User: The target is a DNA-binding transcriptional regulator from Winslowiella, possibly just one domain: MKSEDTLDWYPAQLPPVKIILGNAILEICKLGRPINTRTLLEYLQVAQNNQKRRDDKIAMQTAIDVLRDNQRINGRL
The starting antibody Fv is: VH: QVQLQQPGAEVVKPGASVRLSCKASGYTFTRRSINWVKQRPGQGLEWIGNINLRYGNTNHNEKFKSKATLTADTSSSTAYMQLSSLTSDDSAVYYCARGTGRGGGLGYWGQGTTLTVSS VL: DVQMTQSPASLSVSVGETVTITCRASENVEGYLAWYQQKQGKSPQLLVYAASTLAAGVPSRFSGSGSGTQYSLKINSLQSEDFGSYYCQHQLKVPSTFGSGTKLEIK

Modelled complex:
Amino acid sequence: MKSEDTLDWYPAQLPPVKIILGNAILEICKLGRPINTRTLLEYLQVAQNNQKRRDDKIAMQTAIDVLRDNQRINGRL
Amino acid sequence: QVQLQQPGAEVVKPGASVRLSCKASGYTFTRRSINWVKQRPGQGLEWIGNINLRYGNTNHNEKFKSKATLTADTSSSTAYMQLSSLTSDDSAVYYCARGTGRGGGLGYWGQGTTLTVSS
Amino acid sequence: DVQMTQSPASLSVSVGETVTITCRASENVEGYLAWYQQKQGKSPQLLVYAASTLAAGVPSRFSGSGSGTQYSLKINSLQSEDFGSYYCQHQLKVPSTFGSGTKLEIK
């Protein structure tokens, strides 16, 4: 099976991706929205537009890709 | 079947440079990082760095940042490590390795290239 | 950098014995910890990843455990093919580092 798997934890990507996803969850909670893949992706896509450094762009895109890949693979239970 | 193929040996003179190759097959090359690991005779393993082929960046152990340059050719599914200004301390076996995905671990290893820096 | 302190450095044991190798990290590596076996003249082979997940094809006599800064590899009922060197590796952050190794010799 040839599915994309972005859960290959790279040493350089793991810390910033955890911070990005954690912050997204906390912001969604502050806004009183349900926590799910759709609300996380909506938040992250807006946040992505504010990234300036290459490493920050890569980390944000990685976080988005993790959620998209999981949704594509596991979203049709 | 995932395979990483490396030449078995390289002999080079001090002061020269060498480019070690790692040809990947059996998976989508651009979806996984290639890691490089050094092992001097009778000694342990040292992580040199990796190249992330999905996002196009490299990461180095600071010890090797000026010694090793990591590149790749996606059309040939080959990763490269260039070692510069070679000295006898660079004589070692060099492995390329790929992660398993899902939480890590280097599950796929090349056979290693034995580099001998000989005057 | 995360320093990986591995013990013992070497061990001489008989077939059938149970062996425990330990790895201590200088900071919490959150279970991003792998174990490798390397036989003389061969490439390393992954035994365990994510602290406790056994890699495909690895015999069940191998097991990994631990969390935080303390991790162990256990080999039950040692077989003659288990001799060689064993390394831990954290994969939490750059640089990824290996333990110094444990040489397992058969008595």
Where do they meet?

Expert: Around the target's Asp5 to Lys18 stretch and a helical face including Ile58, Gln61 and Asp65. All structures and binding effects here are model predictions, not experimental findings. Numbering runs sequentially along each chain. Binder residues are marked heavy or light, and unmarked ones are the target's.

User: Heavy Asn50 grazes Pro11, and light Glu30 forms a salt bridge with Lys18. Say we introduce heavy p.Asn50Leu / light p.Glu30Tyr. Gain, loss or no real change?

Expert: A predicted loss, with no reliable pose. Giving up the salt bridge may contribute, but neither swap is tested alone.

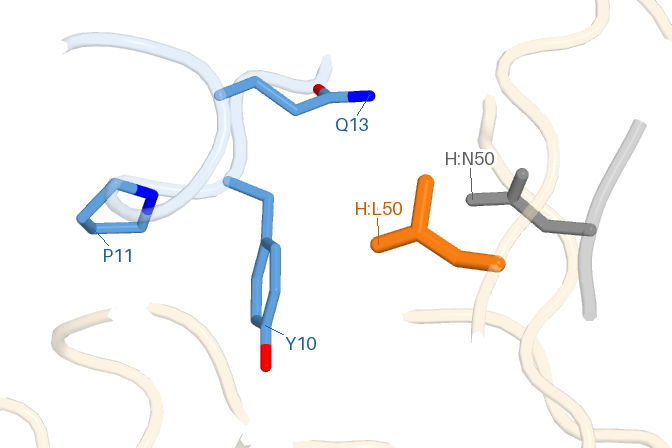
Heavy p.Asn50Leu near Tyr10, Pro11 and Gln13, with the old side chain gray, the new one orange and the target blue. Each close-up shows one of several predicted models, with close polar atoms joined by dashes; the text goes by what most predictions agree on, which may be fewer bonds.

User: Heavy Gly105 has no steady contact, while light Leu92 and Lys93 brush Pro11 and Pro15. Does heavy p.Gly105Ala / light p.Leu92Glu / light p.Lys93Glu strengthen binding?

Expert: No, predicted binding weakens, and the placement is uncertain. Two new carboxylates may suit this proline-rich patch poorly.

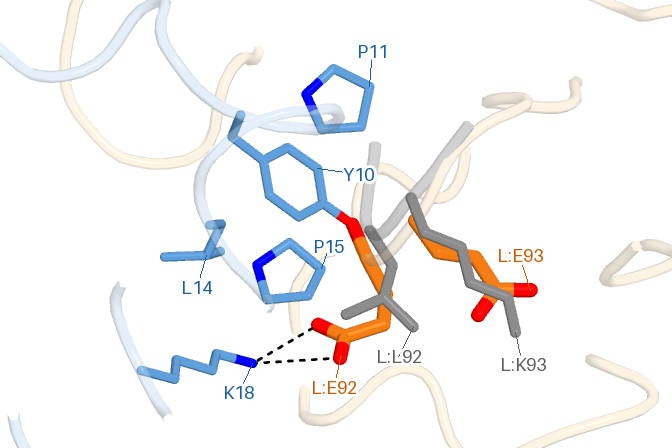
Light p.Leu92Glu / light p.Lys93Glu near Pro11, Leu14, Pro15 and Lys18.

User: Heavy Gly103 also lacks a steady partner. Is binding diminished with heavy p.Gly103Ser / light p.Lys93Glu?

Expert: Yes, in the prediction, again without a dependable pose. The shared charge reversal is a suspect, though the original faint contacts explain little.

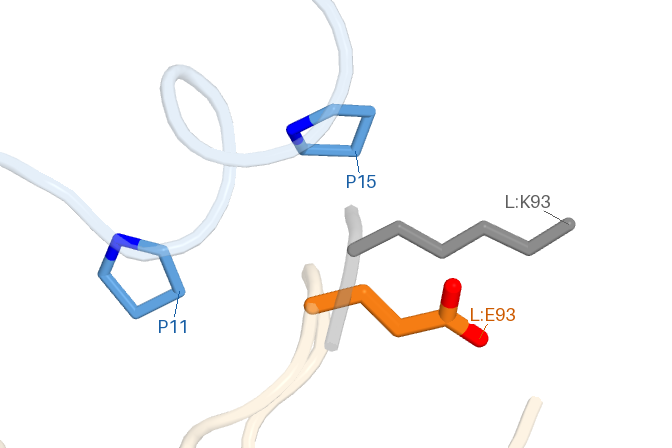
Light p.Lys93Glu beside Pro11 and Pro15.

User: Heavy Ser33 grazes Asp8, and heavy Arg54 pairs with Asp65. Is heavy p.Ser33Asp / heavy p.Arg54Phe / light p.Leu92Ile a stronger binder or a weaker one?

Expert: A weaker one, as modelled, with no clear docking. Putting an acid beside Asp8 and removing Asp65's positive partner could both hurt.

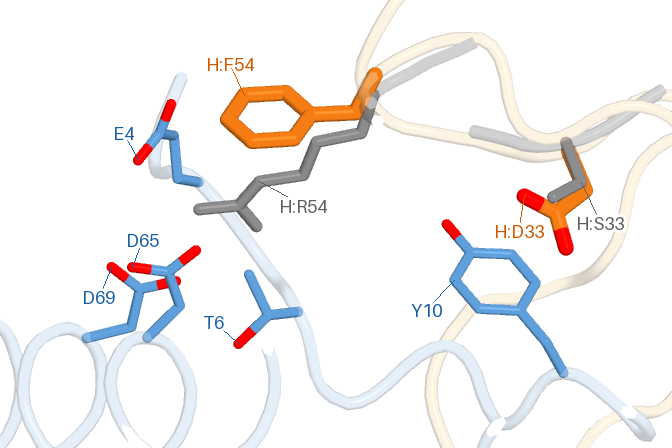
Heavy p.Arg54Phe / heavy p.Ser33Asp laid onto the earlier pose, with Glu4, Thr6, Tyr10, Asp65 and Asp69.

User: Light Gly31 has no steady contact, and light Val94 rests against Pro11 and Ala12. True or false: light p.Gly31Lys / light p.Lys93Glu / light p.Val94Ile costs binding.

Expert: True, binding is predicted to fall, and no pose is trustworthy. Light Glu93 recurs, but always with other swaps, so the start remains the best design so far without a proven culprit.

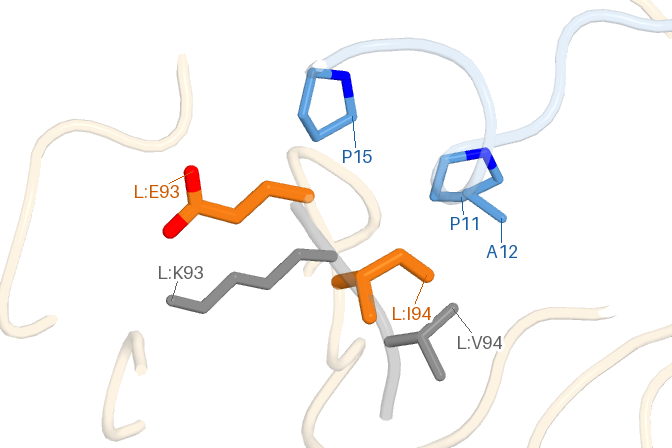
Light p.Val94Ile / light p.Lys93Glu near Pro11, Ala12 and Pro15.

User: Heavy Tyr27 has no steady contact, heavy Ser33 skims Asp8, and heavy Gly56 skims the target's Arg54. Does heavy p.Tyr27Phe / heavy p.Ser33Ile / heavy p.Gly56Leu improve binding, or is it a liability?

Expert: It improves predicted binding, and all three carry forward. Heavy Ile33 nestles against Asp8, Trp9 and Tyr10, while the other two make only glancing contact. The pose shifts, so heavy Arg31 gains a backbone hydrogen bond with Asp8 and light Glu30 leaves Lys18. Nonpolar packing on the aromatic loop is a plausible reason.

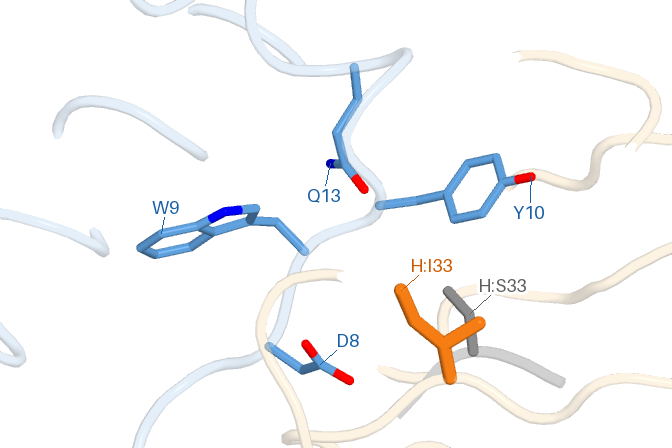
Heavy p.Ser33Ile with Asp8, Trp9, Tyr10 and Gln13.

User: Heavy Tyr55 lies against Ile58, Gln61 and Thr62 and hydrogen-bonds to Asp65. Light Leu92 now grazes Pro11 and Ala12. What would heavy p.Ile33Ser / heavy p.Tyr55Arg / light p.Leu92Tyr bring: gain, loss or no change?

Expert: A computed loss, with the pose unresolved. Serine probably cannot replace isoleucine's packing, although the other swaps may matter.

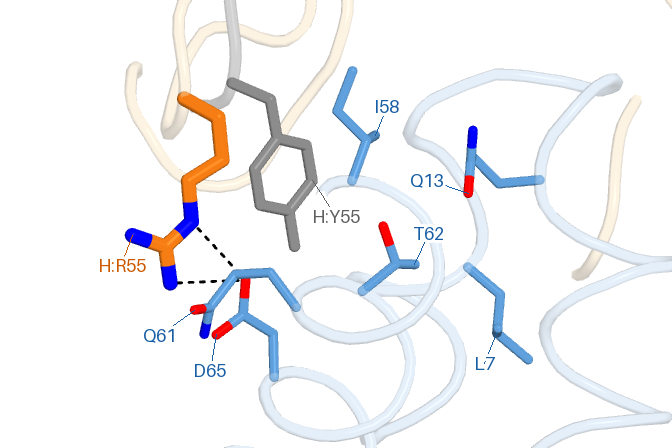
Heavy p.Tyr55Arg near Ile58, Gln61, Thr62 and Asp65.

User: Heavy Gly103 now brushes Asp8, Trp9 and Pro11. Does heavy p.Tyr55Arg / heavy p.Gly103Ser / light p.Leu92Ile bind more strongly than the best design so far?

Expert: Yes, stronger binding is predicted, and all three stay. Heavy Arg55 packs against Gln61 and forms a salt bridge with Asp65, while the other two contribute little direct contact. Heavy Arg32 also pairs with Asp8. Charge matching may help, and the previous loss now looks more attributable to heavy Ser33 or light Tyr92.

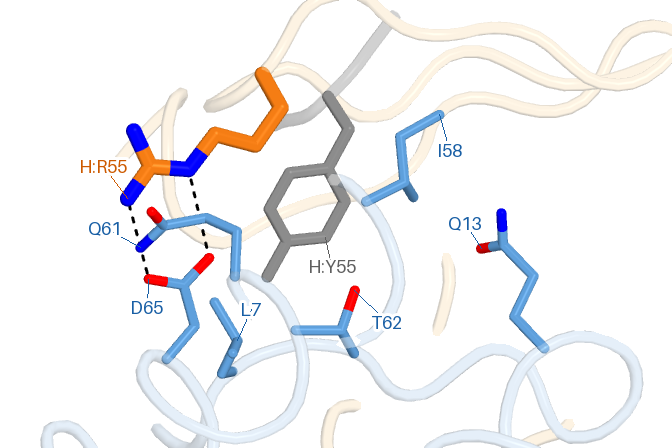
Heavy p.Tyr55Arg with Ile58, Gln61, Thr62 and Asp65.

User: Heavy Arg31 pairs with Asp5, contacts Leu7 and Arg72, and bonds to Asp8's backbone. Heavy Gly101's backbone bonds to Asp8 and Trp9. Does heavy p.Arg31His / heavy p.Arg55Thr / heavy p.Gly101Tyr diminish binding?

Expert: Yes, greatly, according to the model, which finds no convincing pose. Two salt-bridging arginines go, and tyrosine may crowd a close backbone approach.

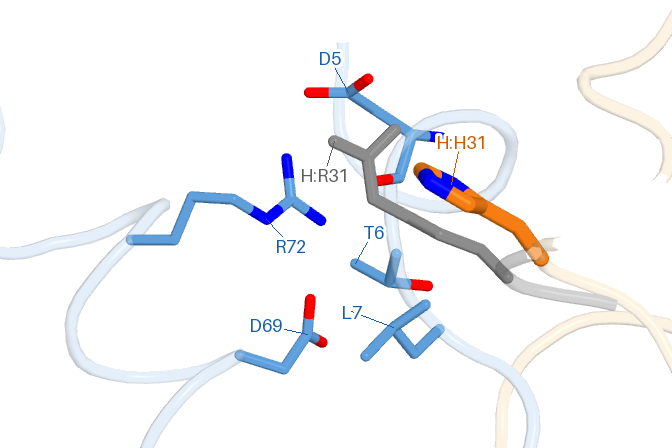
Heavy p.Arg31His near Asp5, Leu7, Asp69 and Arg72.

User: Heavy Ile33 sits against Asp8 and Tyr10, and light Ser96 hydrogen-bonds to Tyr10. Is heavy p.Ile33Leu / light p.Ser96Ile stronger or weaker?

Expert: Much weaker in the prediction, with no settled placement. Leucine branches differently and isoleucine lacks serine's hydroxyl, so either could spoil the fit around Tyr10.

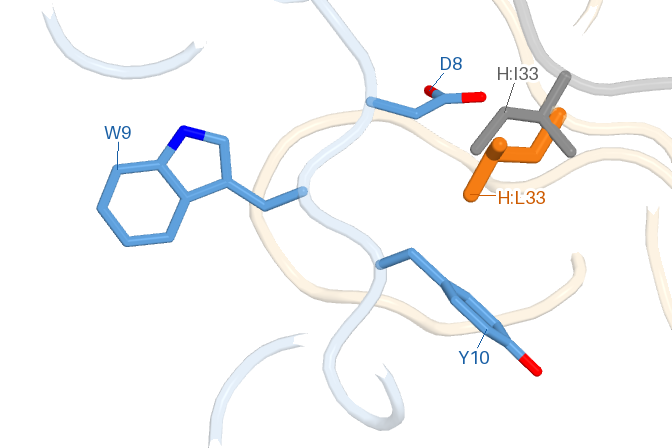
Heavy p.Ile33Leu with Asp8, Trp9 and Tyr10.

User: Heavy Arg54 pairs with Asp65, heavy Asn57 rests on Ile58, and light Ile92 grazes Pro11 and Ala12. True or false: heavy p.Arg54Gln / heavy p.Asn57Tyr / light p.Ile92Leu costs binding.

Expert: True, with a large predicted loss. Heavy Tyr57 still meets Ile58, but heavy Gln54 only brushes Leu7 and Asp65. Heavy CDR3 also loses backbone bonds to Thr6, Asp8 and Trp9, suggesting that the salt bridge helps seat the whole binder.

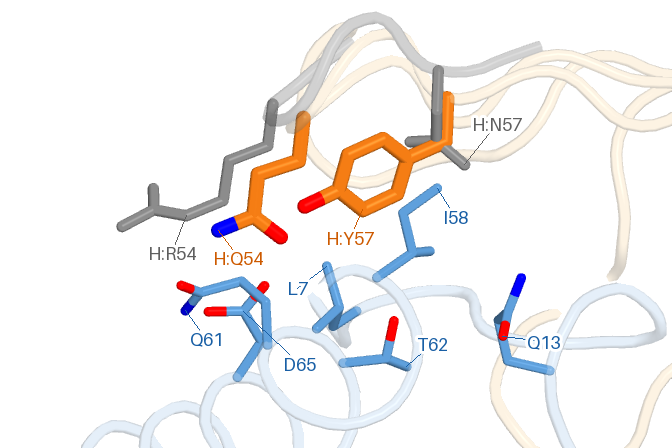
Heavy p.Asn57Tyr / heavy p.Arg54Gln near Leu7, Ile58, Gln61 and Asp65.

User: Heavy Asn50 now packs against Tyr10, with heavy Arg55 and Gly101 bonded as before. Is heavy p.Asn50Ser / heavy p.Arg55Lys / heavy p.Gly101Ala an improvement or a liability?

Expert: A severe predicted liability, leaving the pose in doubt. Lysine keeps the charge but not arginine's bonding geometry, serine offers less packing, and even alanine might disturb a glycine-dependent turn. Their effects cannot be separated.

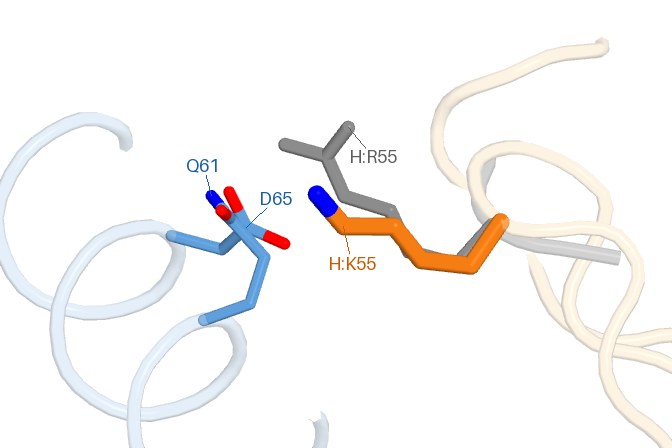
Heavy p.Arg55Lys laid onto the earlier pose, beside Gln61 and Asp65.

User: Light Tyr32 leans on Pro11. Say we make heavy p.Arg55His / heavy p.Asn57Thr / light p.Tyr32Ile. Gain, loss or no change?

Expert: A large modelled loss, without a credible pose. Shorter, mostly neutral histidine may serve Asp65 poorly, and Pro11 loses an aromatic partner.

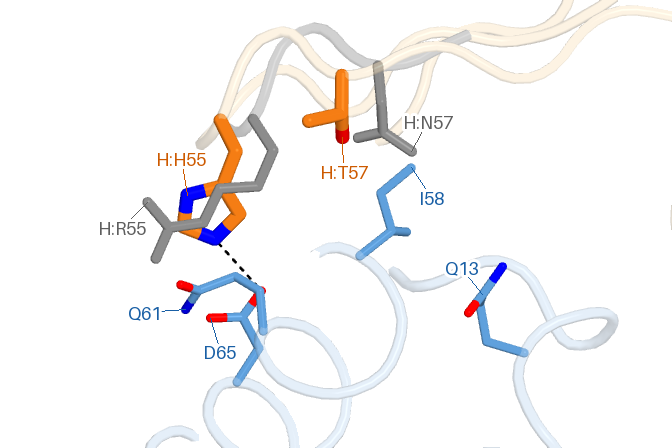
Heavy p.Arg55His / heavy p.Asn57Thr near Ile58, Gln61 and Asp65.

User: Heavy Asn57 contacts Ile58, and heavy Thr100 skims Ser3, Glu4 and Asp8. Does heavy p.Asn57Trp / heavy p.Thr100Asn strengthen binding?

Expert: Yes, predicted binding rises, and both are kept. Heavy Trp57 covers Ile58 and Gln61, and heavy Asn100's backbone bonds to Asp8. Either could outweigh the lost salt bridge between heavy Arg31 and Asp5.

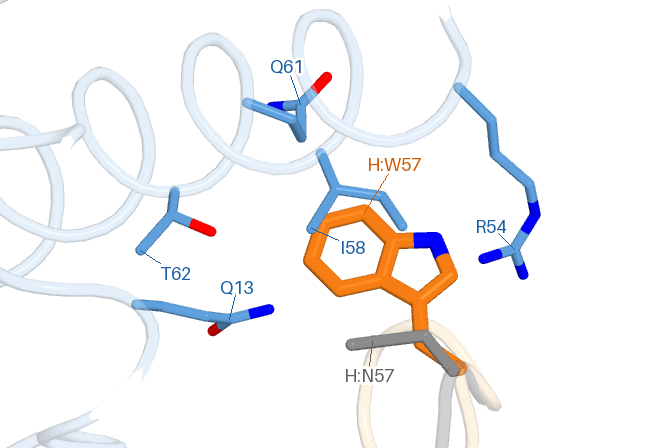
Heavy p.Asn57Trp with the target's Arg54, Ile58, Gln61 and Thr62.

User: Heavy Asn50 still meets Tyr10, heavy Gly101 holds Asp8 and Trp9, and light Ile92 grazes Pro11, Ala12 and Pro15. Is binding diminished with heavy p.Asn50Tyr / heavy p.Gly101Tyr / light p.Ile92Phe?

Expert: Yes, sharply, as computed. The rings pack against Tyr10, Ser3 and Pro15 respectively, but heavy position 101 loses its backbone bonds, and heavy Arg32 and Ile33 lose bonds to Asp8. The added bulk apparently disrupts the grip on the loop.

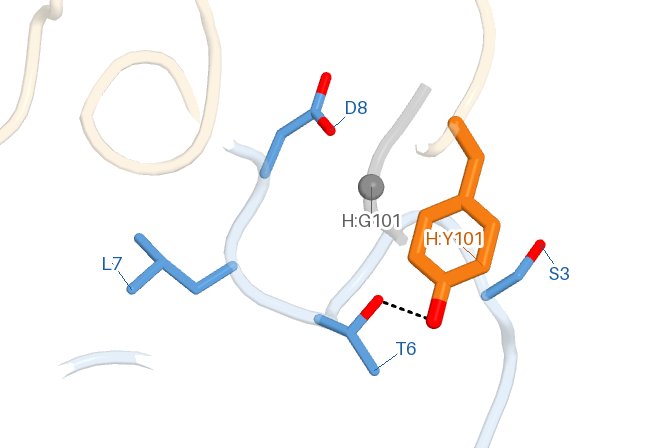
Heavy p.Gly101Tyr near Ser3, Thr6, Leu7 and Asp8.

User: Heavy Arg31 bonds to Asp8 and contacts Leu7 and the like-charged Arg72. Heavy Arg98 brushes Glu4 and Asp8. Is heavy p.Arg31Gln / heavy p.Arg98His stronger or weaker?

Expert: Far weaker, the model predicts. Both replacements make only faint contact, and heavy Arg102 loses backbone bonds to Thr6 and Leu7. Arginine's reach and charge near this acidic loop may matter more than repulsion from Arg72.

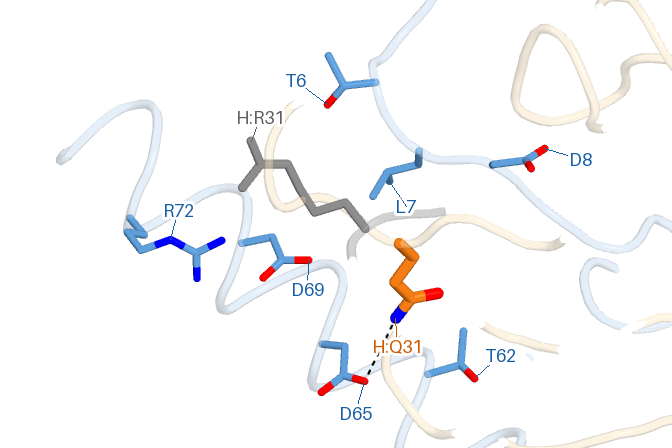
Heavy p.Arg31Gln near Leu7, Asp8, Asp69 and Arg72.

User: Heavy Arg55 contacts Gln61 and Asp65, and light Val94 rests on Tyr10. True or false: heavy p.Arg55Tyr / light p.Val94Lys costs binding.

Expert: False; predicted binding improves, and both are retained. Heavy Tyr55 packs against and hydrogen-bonds to Gln61 and Asp65, while light Lys94 only skims Tyr10 and Ala12. Heavy Arg54 regains its salt bridge with Asp65, so tyrosine may complement it better than a second arginine does here.

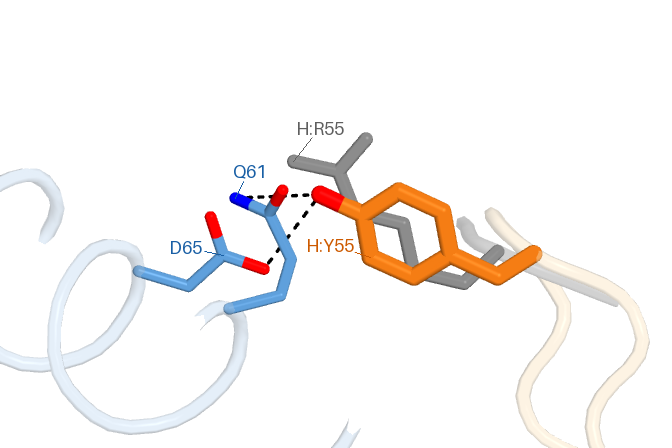
Heavy p.Arg55Tyr beside Gln61 and Asp65.

User: Which design is best overall?

Expert: This last one, with a confidently modelled interface and far better predicted binding than the start: VH: QVQLQQPGAEVVKPGASVRLSCKASGFTFTRRIINWVKQRPGQGLEWIGNINLRYLWTNHNEKFKSKATLTADTSSSTAYMQLSSLTSDDSAVYYCARGNGRSGGLGYWGQGTTLTVSS VL: DVQMTQSPASLSVSVGETVTITCRASENVEGYLAWYQQKQGKSPQLLVYAASTLAAGVPSRFSGSGSGTQYSLKINSLQSEDFGSYYCQHQIKKPSTFGSGTKLEIK

It carries heavy p.Tyr27Phe / p.Ser33Ile / p.Gly56Leu / p.Asn57Trp / p.Thr100Asn / p.Gly103Ser and light p.Leu92Ile / p.Val94Lys.

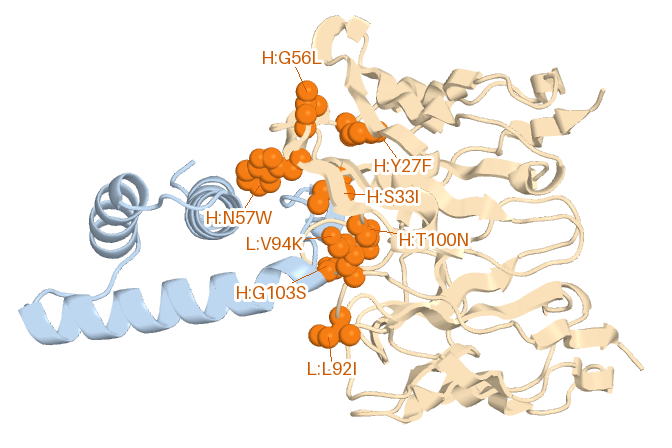
The final complex, with the target pale blue, the binder pale orange and side chains that differ from the start as orange spheres.

User: What does this target want from a binder?

Expert: The predictions favor a close grip on the Thr6 to Tyr10 loop: arginines at heavy 31 and 32, isoleucine at heavy 33, and backbone bonds from heavy Gly99, Gly101 and Arg102. On the helix, they favor heavy Arg54 for Asp65, tyrosine or arginine at heavy 55, and heavy Trp57 across Ile58 and Gln61. Light Tyr32 covers Pro11 and Leu14, while light Glu30 pairs with Lys18.

They argue against replacing heavy Gly101, removing heavy Arg31 or Arg54, and adding acids at heavy 33 or light 92 and 93. Because every swap comes with others, each of these preferences is an inference.